The target is S-adenosyl-L-homocysteine hydrolase from Novosphingobium.

Target sequence: MSGLGREVIRARAMRGGIAVLAALALLCSGEARAACIDEPVTTAARLHEFEMMMMDVSLRCTRLGIAMQADFDGMVTAHRSLFDEASVRLRRFFGEGVDGPRHGSAYDRYATLLANRYGGGNTSLDACRVFDGVAAEVAKAGDGGRMLGAVARAMIEHPLLERATCSPAP

Starting minibinder sequence: MRFSLDSELFRKDFVEFFKEFLRFARKTGGGFLDPLVPLLILFKEYFFHDEGDPDEFKEAFEEFEDKFERYR

Predicted structure:
């Protein structure tokens, strides 16, 4: 009879099991948060939201006499594949298969919310010149989108997609 | 490399200073954009909300300059 040996082994296994279960519980909690929006989708959301913000700024600033539209168009053209990839990924996130010509798709509602988010605001000539400078320098960056990604991350800290789709705050 | 910020340049045309830093960041492959983050955030707040204090902007700019010196 080795009940002491079994009890010690069982107690150690239970302490190790408790620690493992606690670690798994923490991992499961983190995985639940991560499973809401994964990093590639978050990156696409930042890029797309940045594009929409800059487009709205470009339209307003052009009305004020700042020739920003050429620099915005240049930015989009220089990084077209990255912006297109972001759009495709977001369409897939909102549904299996890209929504076709159907009205009221989740992606179309999301795009409308983005346009409304950045369609207003205070506009000054100095602010316009800064945003124009951002577009111009990003357009000139031949670095595979490194500068575009960094600027989008800085200016879109918390993409609307995260707030609109999930917010598992403790 | 070292930035030397002329107070006259800062006062006259912050916009041209900001564009110069963006150009520097572009030419260095984006390696110095992280120090610009607080500046970009504050500038976005000015544009969309007309919020903020010019002194806060100046302090964020000085913090950027200090961080940039550490990266050199």
């Amino acid at each position: 009879m080795s009940g002491l040996g079994r009890e010690v082994i069982r107690a150690r296994a239970m302490r190790g099991g408790i620690a493992v279960l606690a670690a798994l519980a923490l991992l499961c909690s983190g995985e639940a948060r991560a499973a809401c929006i994964d990093e590639p989708v978050t990156t696409a959301a930042r890029l797309h939201e940045f594009e929409m913000m800059m487009m709205d700024v470009s339209l307003r600033c052009t009305r004020l006499g700042i020739a920003m539209q050429a620099d915005f168009d240049g930015m989009v053209t220089a990084h077209r594949s990255l912006f297109d990839e972001a759009s495709v990924r977001l369409r897939r996130f909102f549904g299996e298969g890209v929504d076709g010509p159907r009205h009221g798709s989740a992606y179309d509602r999301y795009a409308t919310l983005l346009a409304n988010r950045y369609g207003g605001g205070n506009t000054s000539l100095d602010a316009c010149r800064v945003f124009d400078g951002v577009a111009a320098e990003v357009a000139k960056a031949g670095d595979g989108g490194r500068m575009l990604g960094a600027v989008a991350r800085a200016m879109i800290e918390h993409p609307l997609l995260e707030r609109a789709t999930c917010s598992p705050a403790p | 490399m070292r930035f030397s910020l002329d107070s006259e340049l800062f006062r006259k045309d912050f916009v041209e200073f900001f564009k110069e830093f963006l150009r520097f960041a572009r030419k260095t492959g984006g390696g110095f954009l992280d120090p610009l983050v607080p500046l970009l955030i504050l500038f976005k707040e000015y544009f969309f909300h007309d919020e903020g204090d010019p002194d806060e902007f100046k302090e964020a700019f000085e913090e950027f300059e200090d961080k940039f010196e550490r990266y050199r």

Every structure and effect reported here is a computational prediction, not a measurement.

## Variant 1: positions 19, 28 and 41

If the binder undergoes the edits Lys19 to Leu, Thr28 to Gly and Ile41 to His, its complex with the target is predicted to form far more readily. The starting design cannot be placed reliably on the target. Now His41, in the binder's second helix, hydrogen-bonds to the target's Glu157 and Ala154 backbone, which an isoleucine side chain cannot do. Leu19, in the first helix, only grazes target Arg129, Val130 and Gly133, and the loop residue Gly28 makes no lasting contact. No single edit can be credited, and together they become the template for further edits.

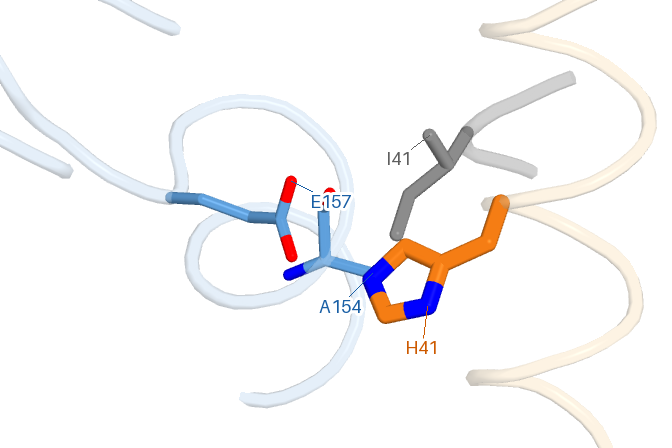
Ile41 to His beside target Ala154 and Glu157, with the old side chain gray, the new one orange and target residues blue. In every panel, a dashed line is a polar contact in that particular model; the text follows the consensus of the predictions, so the two can differ.

## Variant 2: position 11

Arg11 to Gln is predicted to be detrimental to binding, relative to the template. Arg11, in the first helix, forms a salt bridge with target Asp126, which the shorter, neutral glutamine scarcely reaches. Elsewhere, binder Leu19 and Lys44 gain contacts, while Leu33 parts from target Arg146 and His41 from target Ala154. The lost charge pair is a plausible cause, and Arg11 stays.

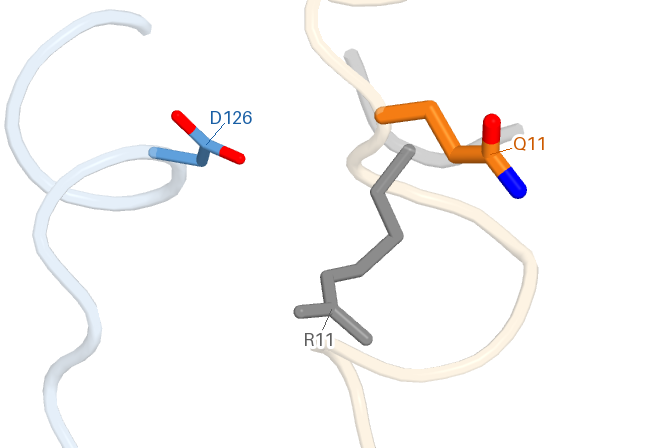
Arg11 to Gln beside target Asp126.

## Variant 3: positions 26, 29 and 48

With Arg26 to Pro, Gly29 to Val and Phe48 to Leu, the modelled binder appears to bind far less tightly. In the template, Arg26 forms a salt bridge with target Glu137, loop residue Gly29 brushes target Arg146, and Phe48 rests against target Met53, Val57, Tyr118 and Phe131. The variant has no dependable placement. Proline removes the charge and may distort the first helix, while leucine offers less surface than phenylalanine, but these effects cannot be separated. The edits are discarded.

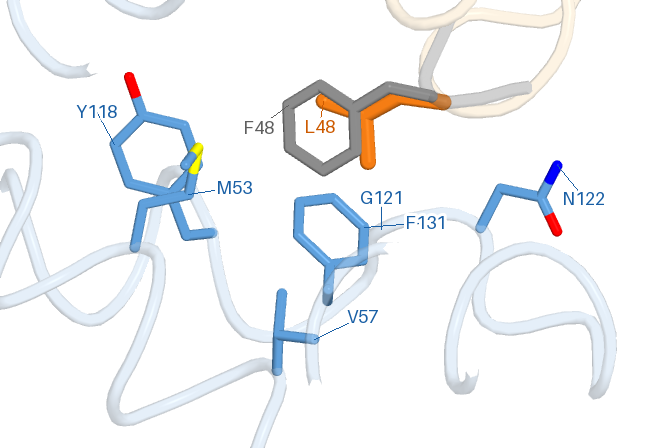
Phe48 to Leu, overlaid on the template's pose, near target Met53, Val57, Tyr118 and Phe131.

## Variant 4: position 15

Val15 to Met is expected to render the binder less potent at binding than the template. Valine, in the first helix, sits against target Asp126 and Val130, whereas methionine meets Asp126 and Arg129. Binder Arg23 gains a salt bridge to target Glu137, but Leu22 loses target Gly133 and His41 loses target Ala154. A compact side chain seems to fit better against Val130, and Val15 is retained.

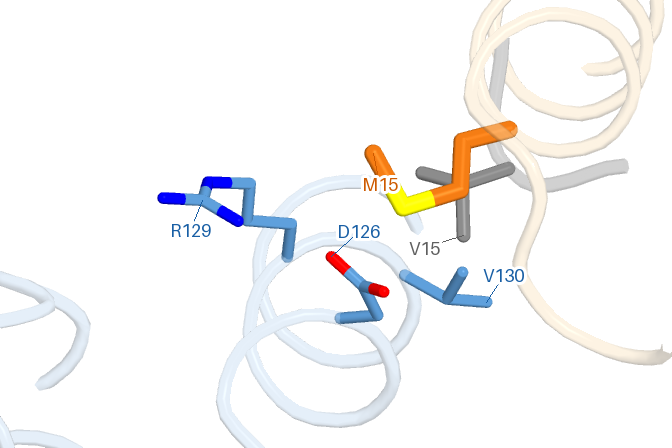
Val15 to Met beside target Asp126, Arg129 and Val130.

## Variant 5: position 11

If Arg11 is changed to Asn, the complex is predicted to form less readily. Like glutamine, asparagine trades the salt bridge with target Asp126 for a glancing contact, and the same contacts of binder Leu33 and His41 disappear. The agreement between the two amides suggests that polarity cannot replace arginine's charge and reach. The template is unchanged.

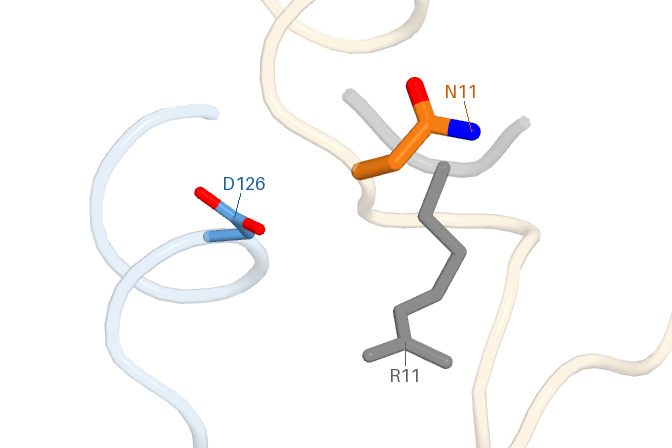
Arg11 to Asn beside target Asp126.

## Variant 6: position 40

Leu40 to Ile is computed to be beneficial for binding, relative to the template. From the second helix, both isomers lie against the nonpolar target residues Val151, Ala154 and Met155. Isoleucine's branching may suit this patch better, although the contacts do not show why. Binder His41 loses its hydrogen bond to the backbone of target Ala154, so that bond appears dispensable. Ile40 enters the template.

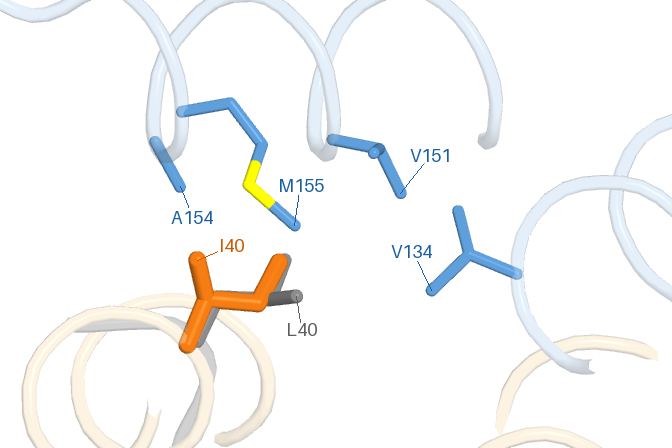
Leu40 to Ile among target Val134, Val151, Ala154 and Met155.

## Variant 7: positions 19, 40 and 41

With Leu19 to Pro, Ile40 to Val and His41 to Tyr, the binder is predicted to bind far less tightly, and its position becomes uncertain. Leu19 has little contact to lose, but proline probably disrupts the first helix. Valine shortens the side chain covering target Val151, Ala154 and Met155, and tyrosine may be too long to preserve the hydrogen bond to target Glu157. Any of these could contribute, and none is kept.

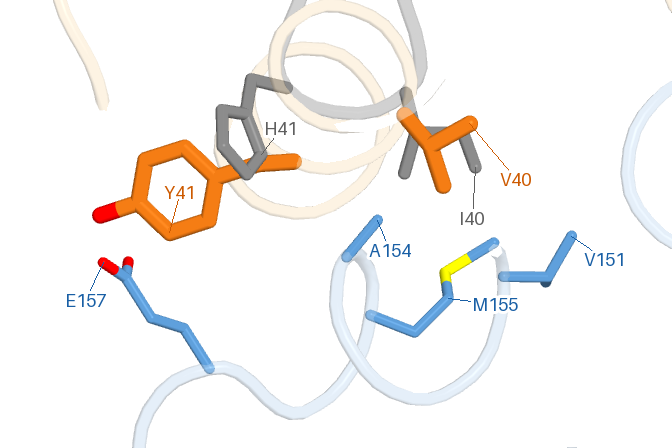
Ile40 to Val and His41 to Tyr near target Val151, Ala154, Met155 and Glu157.

## Variant 8: positions 19, 37 and 48

Leu19 to Arg, Val37 to Met and Phe48 to Met are expected to leave the binder far less potent at binding. No reliable complex emerges. In the template, Leu19 lies near target Arg129, which could repel an arginine. Val37 meets target Ala154 and Phe48 meets target Met53 and Phe131, where flexible methionines may fit less well. The cause remains unresolved, and the template stands.

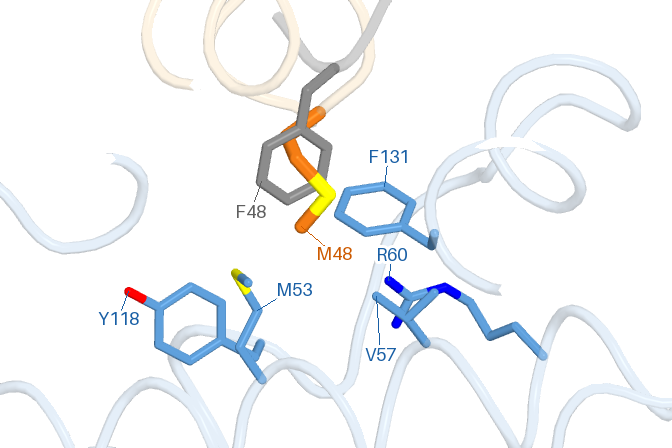
Phe48 to Met near target Met53, Val57, Arg60, Tyr118 and Phe131.

## Variant 9: positions 15, 36 and 43

If the binder undergoes Val15 to Met, Leu36 to Tyr and Phe43 to Tyr, the complex is predicted to form far less readily, with no well-defined arrangement. Met15 is already unfavorable alone. In the template's second helix, Leu36 skims target Met147 and Val151, and Phe43 nestles among target Ala127, Val130, Phe131 and Met155. Extra bulk at the former site and a hydroxyl in the latter, nonpolar one may add to the penalty. All three edits are dropped.

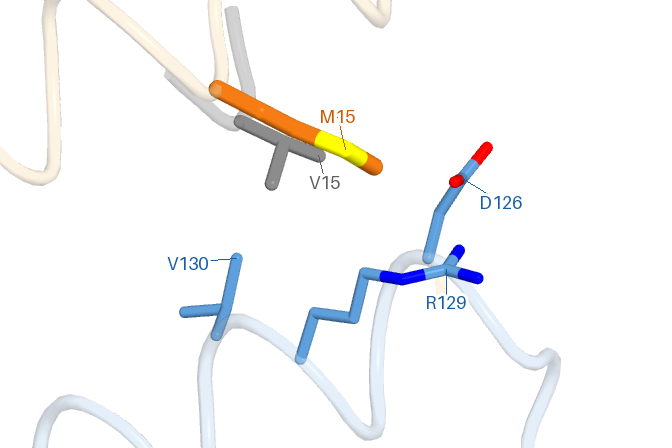
Val15 to Met, overlaid on the template's pose, beside target Asp126, Arg129 and Val130.

## Variant 10: position 30

Gly30 to Gln is predicted to be about neutral for binding. Either residue in this binder loop makes only marginal contact with target Arg146, so the added side chain seems to find no useful partner. The template keeps Gly30.

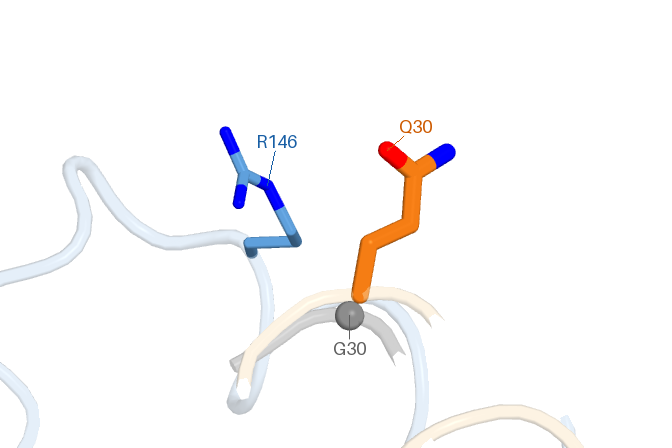
Gly30 to Gln beside target Arg146.

## Variant 11: positions 11, 23 and 36

With Arg11 to Ile, Arg23 to Leu and Leu36 to Glu, the modelled binder appears to bind far less tightly. Ile11 rests on target Asp126, which Arg11 only grazes in this template, but Leu23 largely withdraws from target Glu137, and Glu36 loses the light contact with target Met147 and Val151. Despite some gains elsewhere, binder Leu33, Val37 and Ile40 lose target Arg146, Ala154 and Val151, respectively. Removing positive charges near acidic residues and placing a carboxylate by a nonpolar patch may both be costly. The edits are not retained.

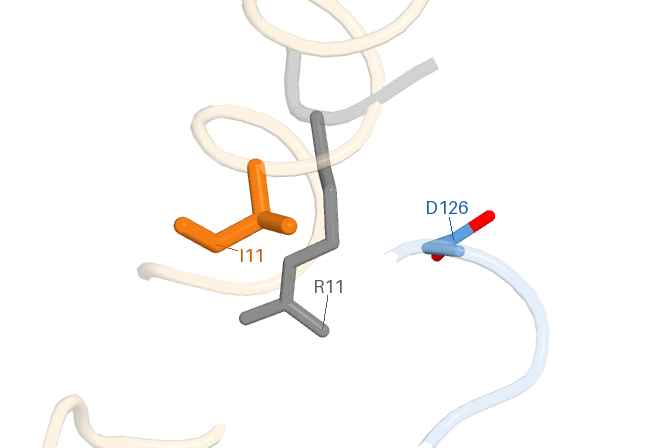
Arg11 to Ile beside target Asp126.

## Variant 12: position 38

Pro38 to Glu is expected to render the binder more potent at binding than the template. Neither residue consistently touches the target, but the neighboring Val37 gains contact with target Ala150. Replacing proline restores a backbone hydrogen-bond donor and may let the second helix settle more favorably. Glu38 is carried forward.

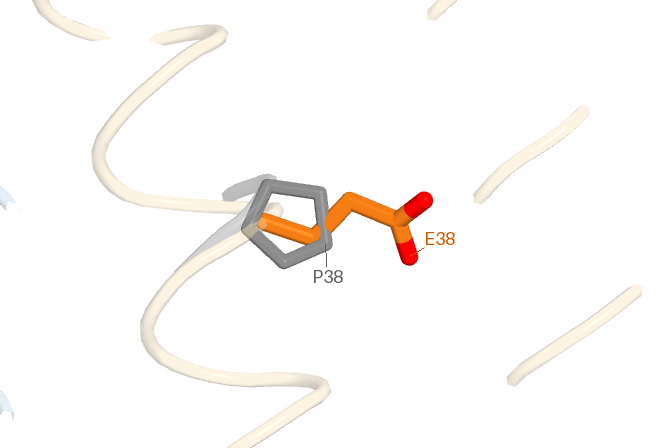
Pro38 to Glu, with no target residue close enough to draw.

## Variant 13: positions 33, 36 and 43

If the binder undergoes Leu33 to Ile, Leu36 to Tyr and Phe43 to Ser, the complex is predicted to form far less readily, and its geometry is no longer trustworthy. In the template, Leu33 lies against target Arg146, Met147 and Ala150, with Leu36 nearby, so new shapes here may fit poorly. Serine also removes the ring that covers target Ala127, Val130, Phe131 and Met155. Individual contributions are unknown, and the template is unchanged.

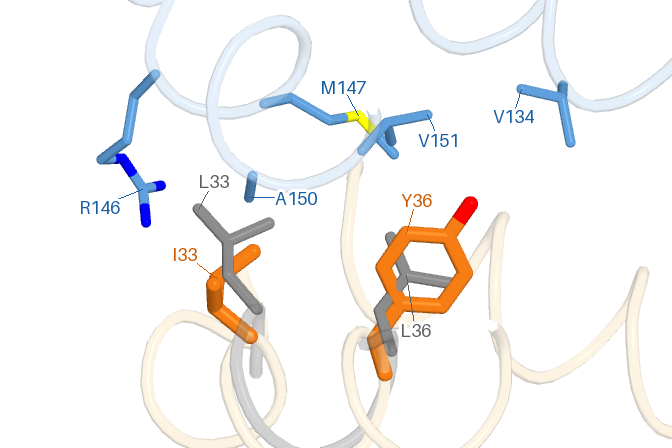
Leu33 to Ile and Leu36 to Tyr near target Arg146, Met147, Ala150 and Val151.

## Variant 14: position 31

Gly31 to Lys is computed to be roughly neutral for binding. Neither residue engages the target from the start of the second helix, which probably explains why the added charge is tolerated. Gly31 remains.

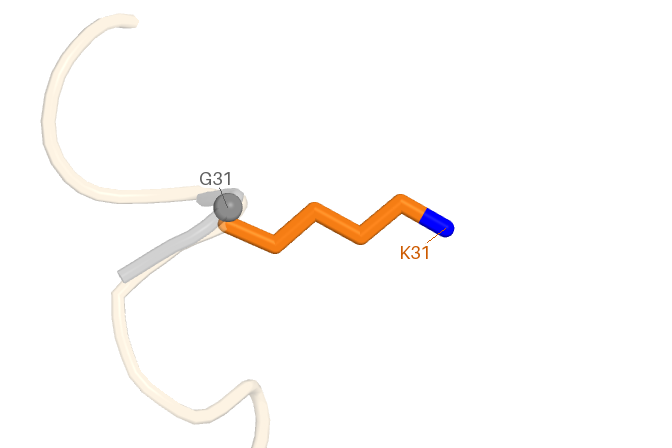
Gly31 to Lys, with the template overlaid on the variant's pose and no target residue near enough to draw.

## Variant 15: position 32

With Phe32 to Ala, the modelled binder appears to bind about as tightly. This second-helix position has no persistent target contact before or after, suggesting that its ring adds little to the interface. The template keeps Phe32.

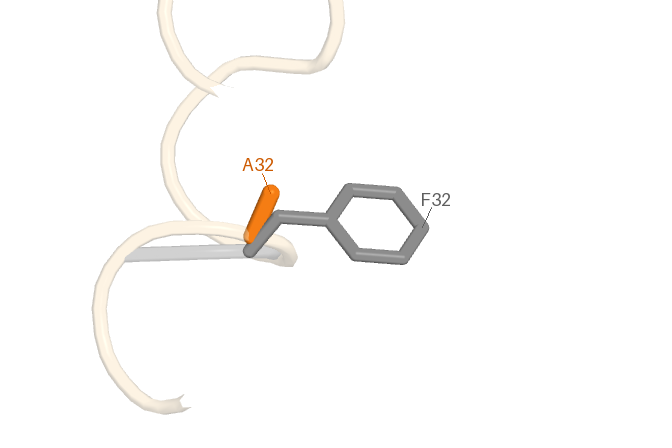
Phe32 to Ala, with no target residue in drawing range.

## Variant 16: positions 16, 50 and 63

Glu16 to Asp, Asp50 to Pro and Glu63 to Arg are expected to make the binder more potent at binding. Shortening Glu16 in the first helix removes a faint contact with target Arg129, while position 50, in a loop, and position 63, in the third helix, remain without stable target partners. The contacts do not explain the gain, though a stiffer loop or a less negative net charge might contribute. All three edits enter the template.

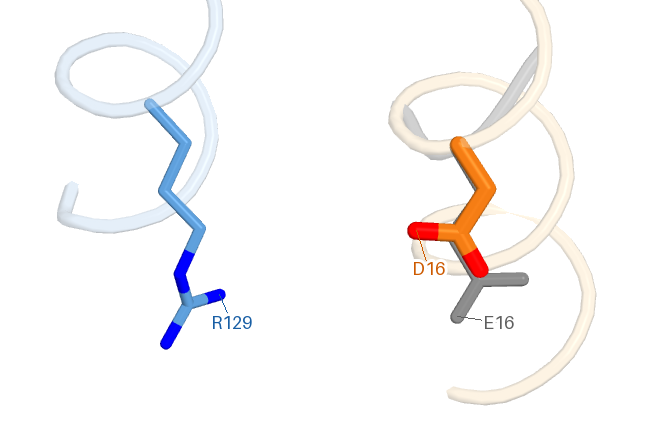
Glu16 to Asp beside target Arg129.

## Variant 17: position 23

If Arg23 is changed to Lys, the complex is predicted to form about as readily. Both side chains extend from the first helix to lie against target Glu137, so either long, basic residue seems adequate. Arg23 is retained.

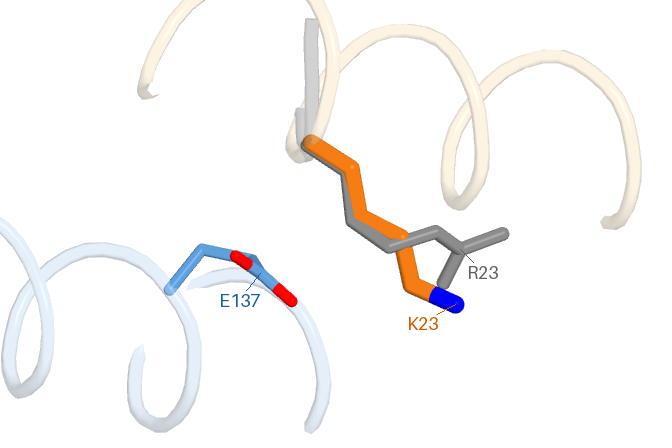
Arg23 to Lys beside target Glu137, with the template overlaid on the variant's pose.

## What the predictions favor

The best design is variant 16, which is predicted to bind far better than the start. It carries Leu19, Gly28 and His41 from variant 1, Ile40 from variant 6, Glu38 from variant 12, and its own Asp16, Pro50 and Arg63.

Final sequence: MRFSLDSELFRKDFVDFFLEFLRFARKGGGGFLDPLVELIHLFKEYFFHPEGDPDEFKEAFERFEDKFERYR

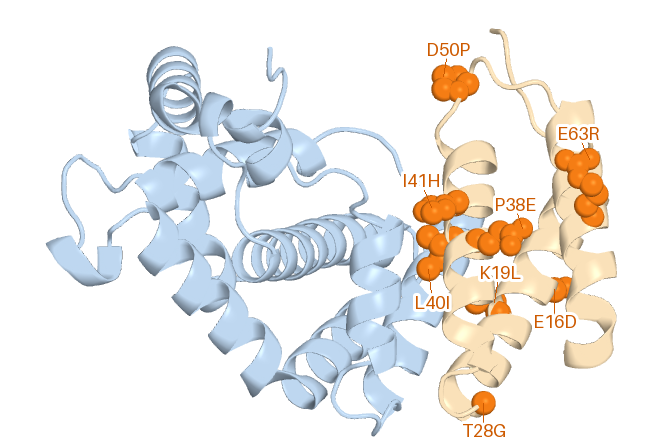
The final complex, with the target pale blue, the binder pale orange and side chains that differ from the start as orange spheres.

The predictions favor a nonpolar face built from two binder helices. Aliphatic Leu33, Leu36, Val37 and Ile40 cover target Met147, Ala150, Val151, Ala154 and Met155, with isoleucine preferred to leucine at position 40. Compact Val15, together with Leu22 and the rings of Phe18, Phe43, Phe47 and Phe48, lines the target helix running from Asp126 to Glu137. Many of these assignments rest on modelled contacts rather than isolated edits.

Around this face, the predictions favor partners for the target's acidic residues: binder Arg11 for Asp126, Arg26 and a basic residue at position 23 for Glu137, and His41 and Lys44 for Glu157. Binder positions 30 to 32 tolerate the edits tried, and glutamate is preferred to proline at position 38. The clearest things to avoid are neutral amides at position 11 and methionine at position 15. Less certainly, because the evidence comes from combined edits, the predictions disfavor prolines in the first helix, bulky or acidic residues at position 36, and replacement of Phe43 or Phe48.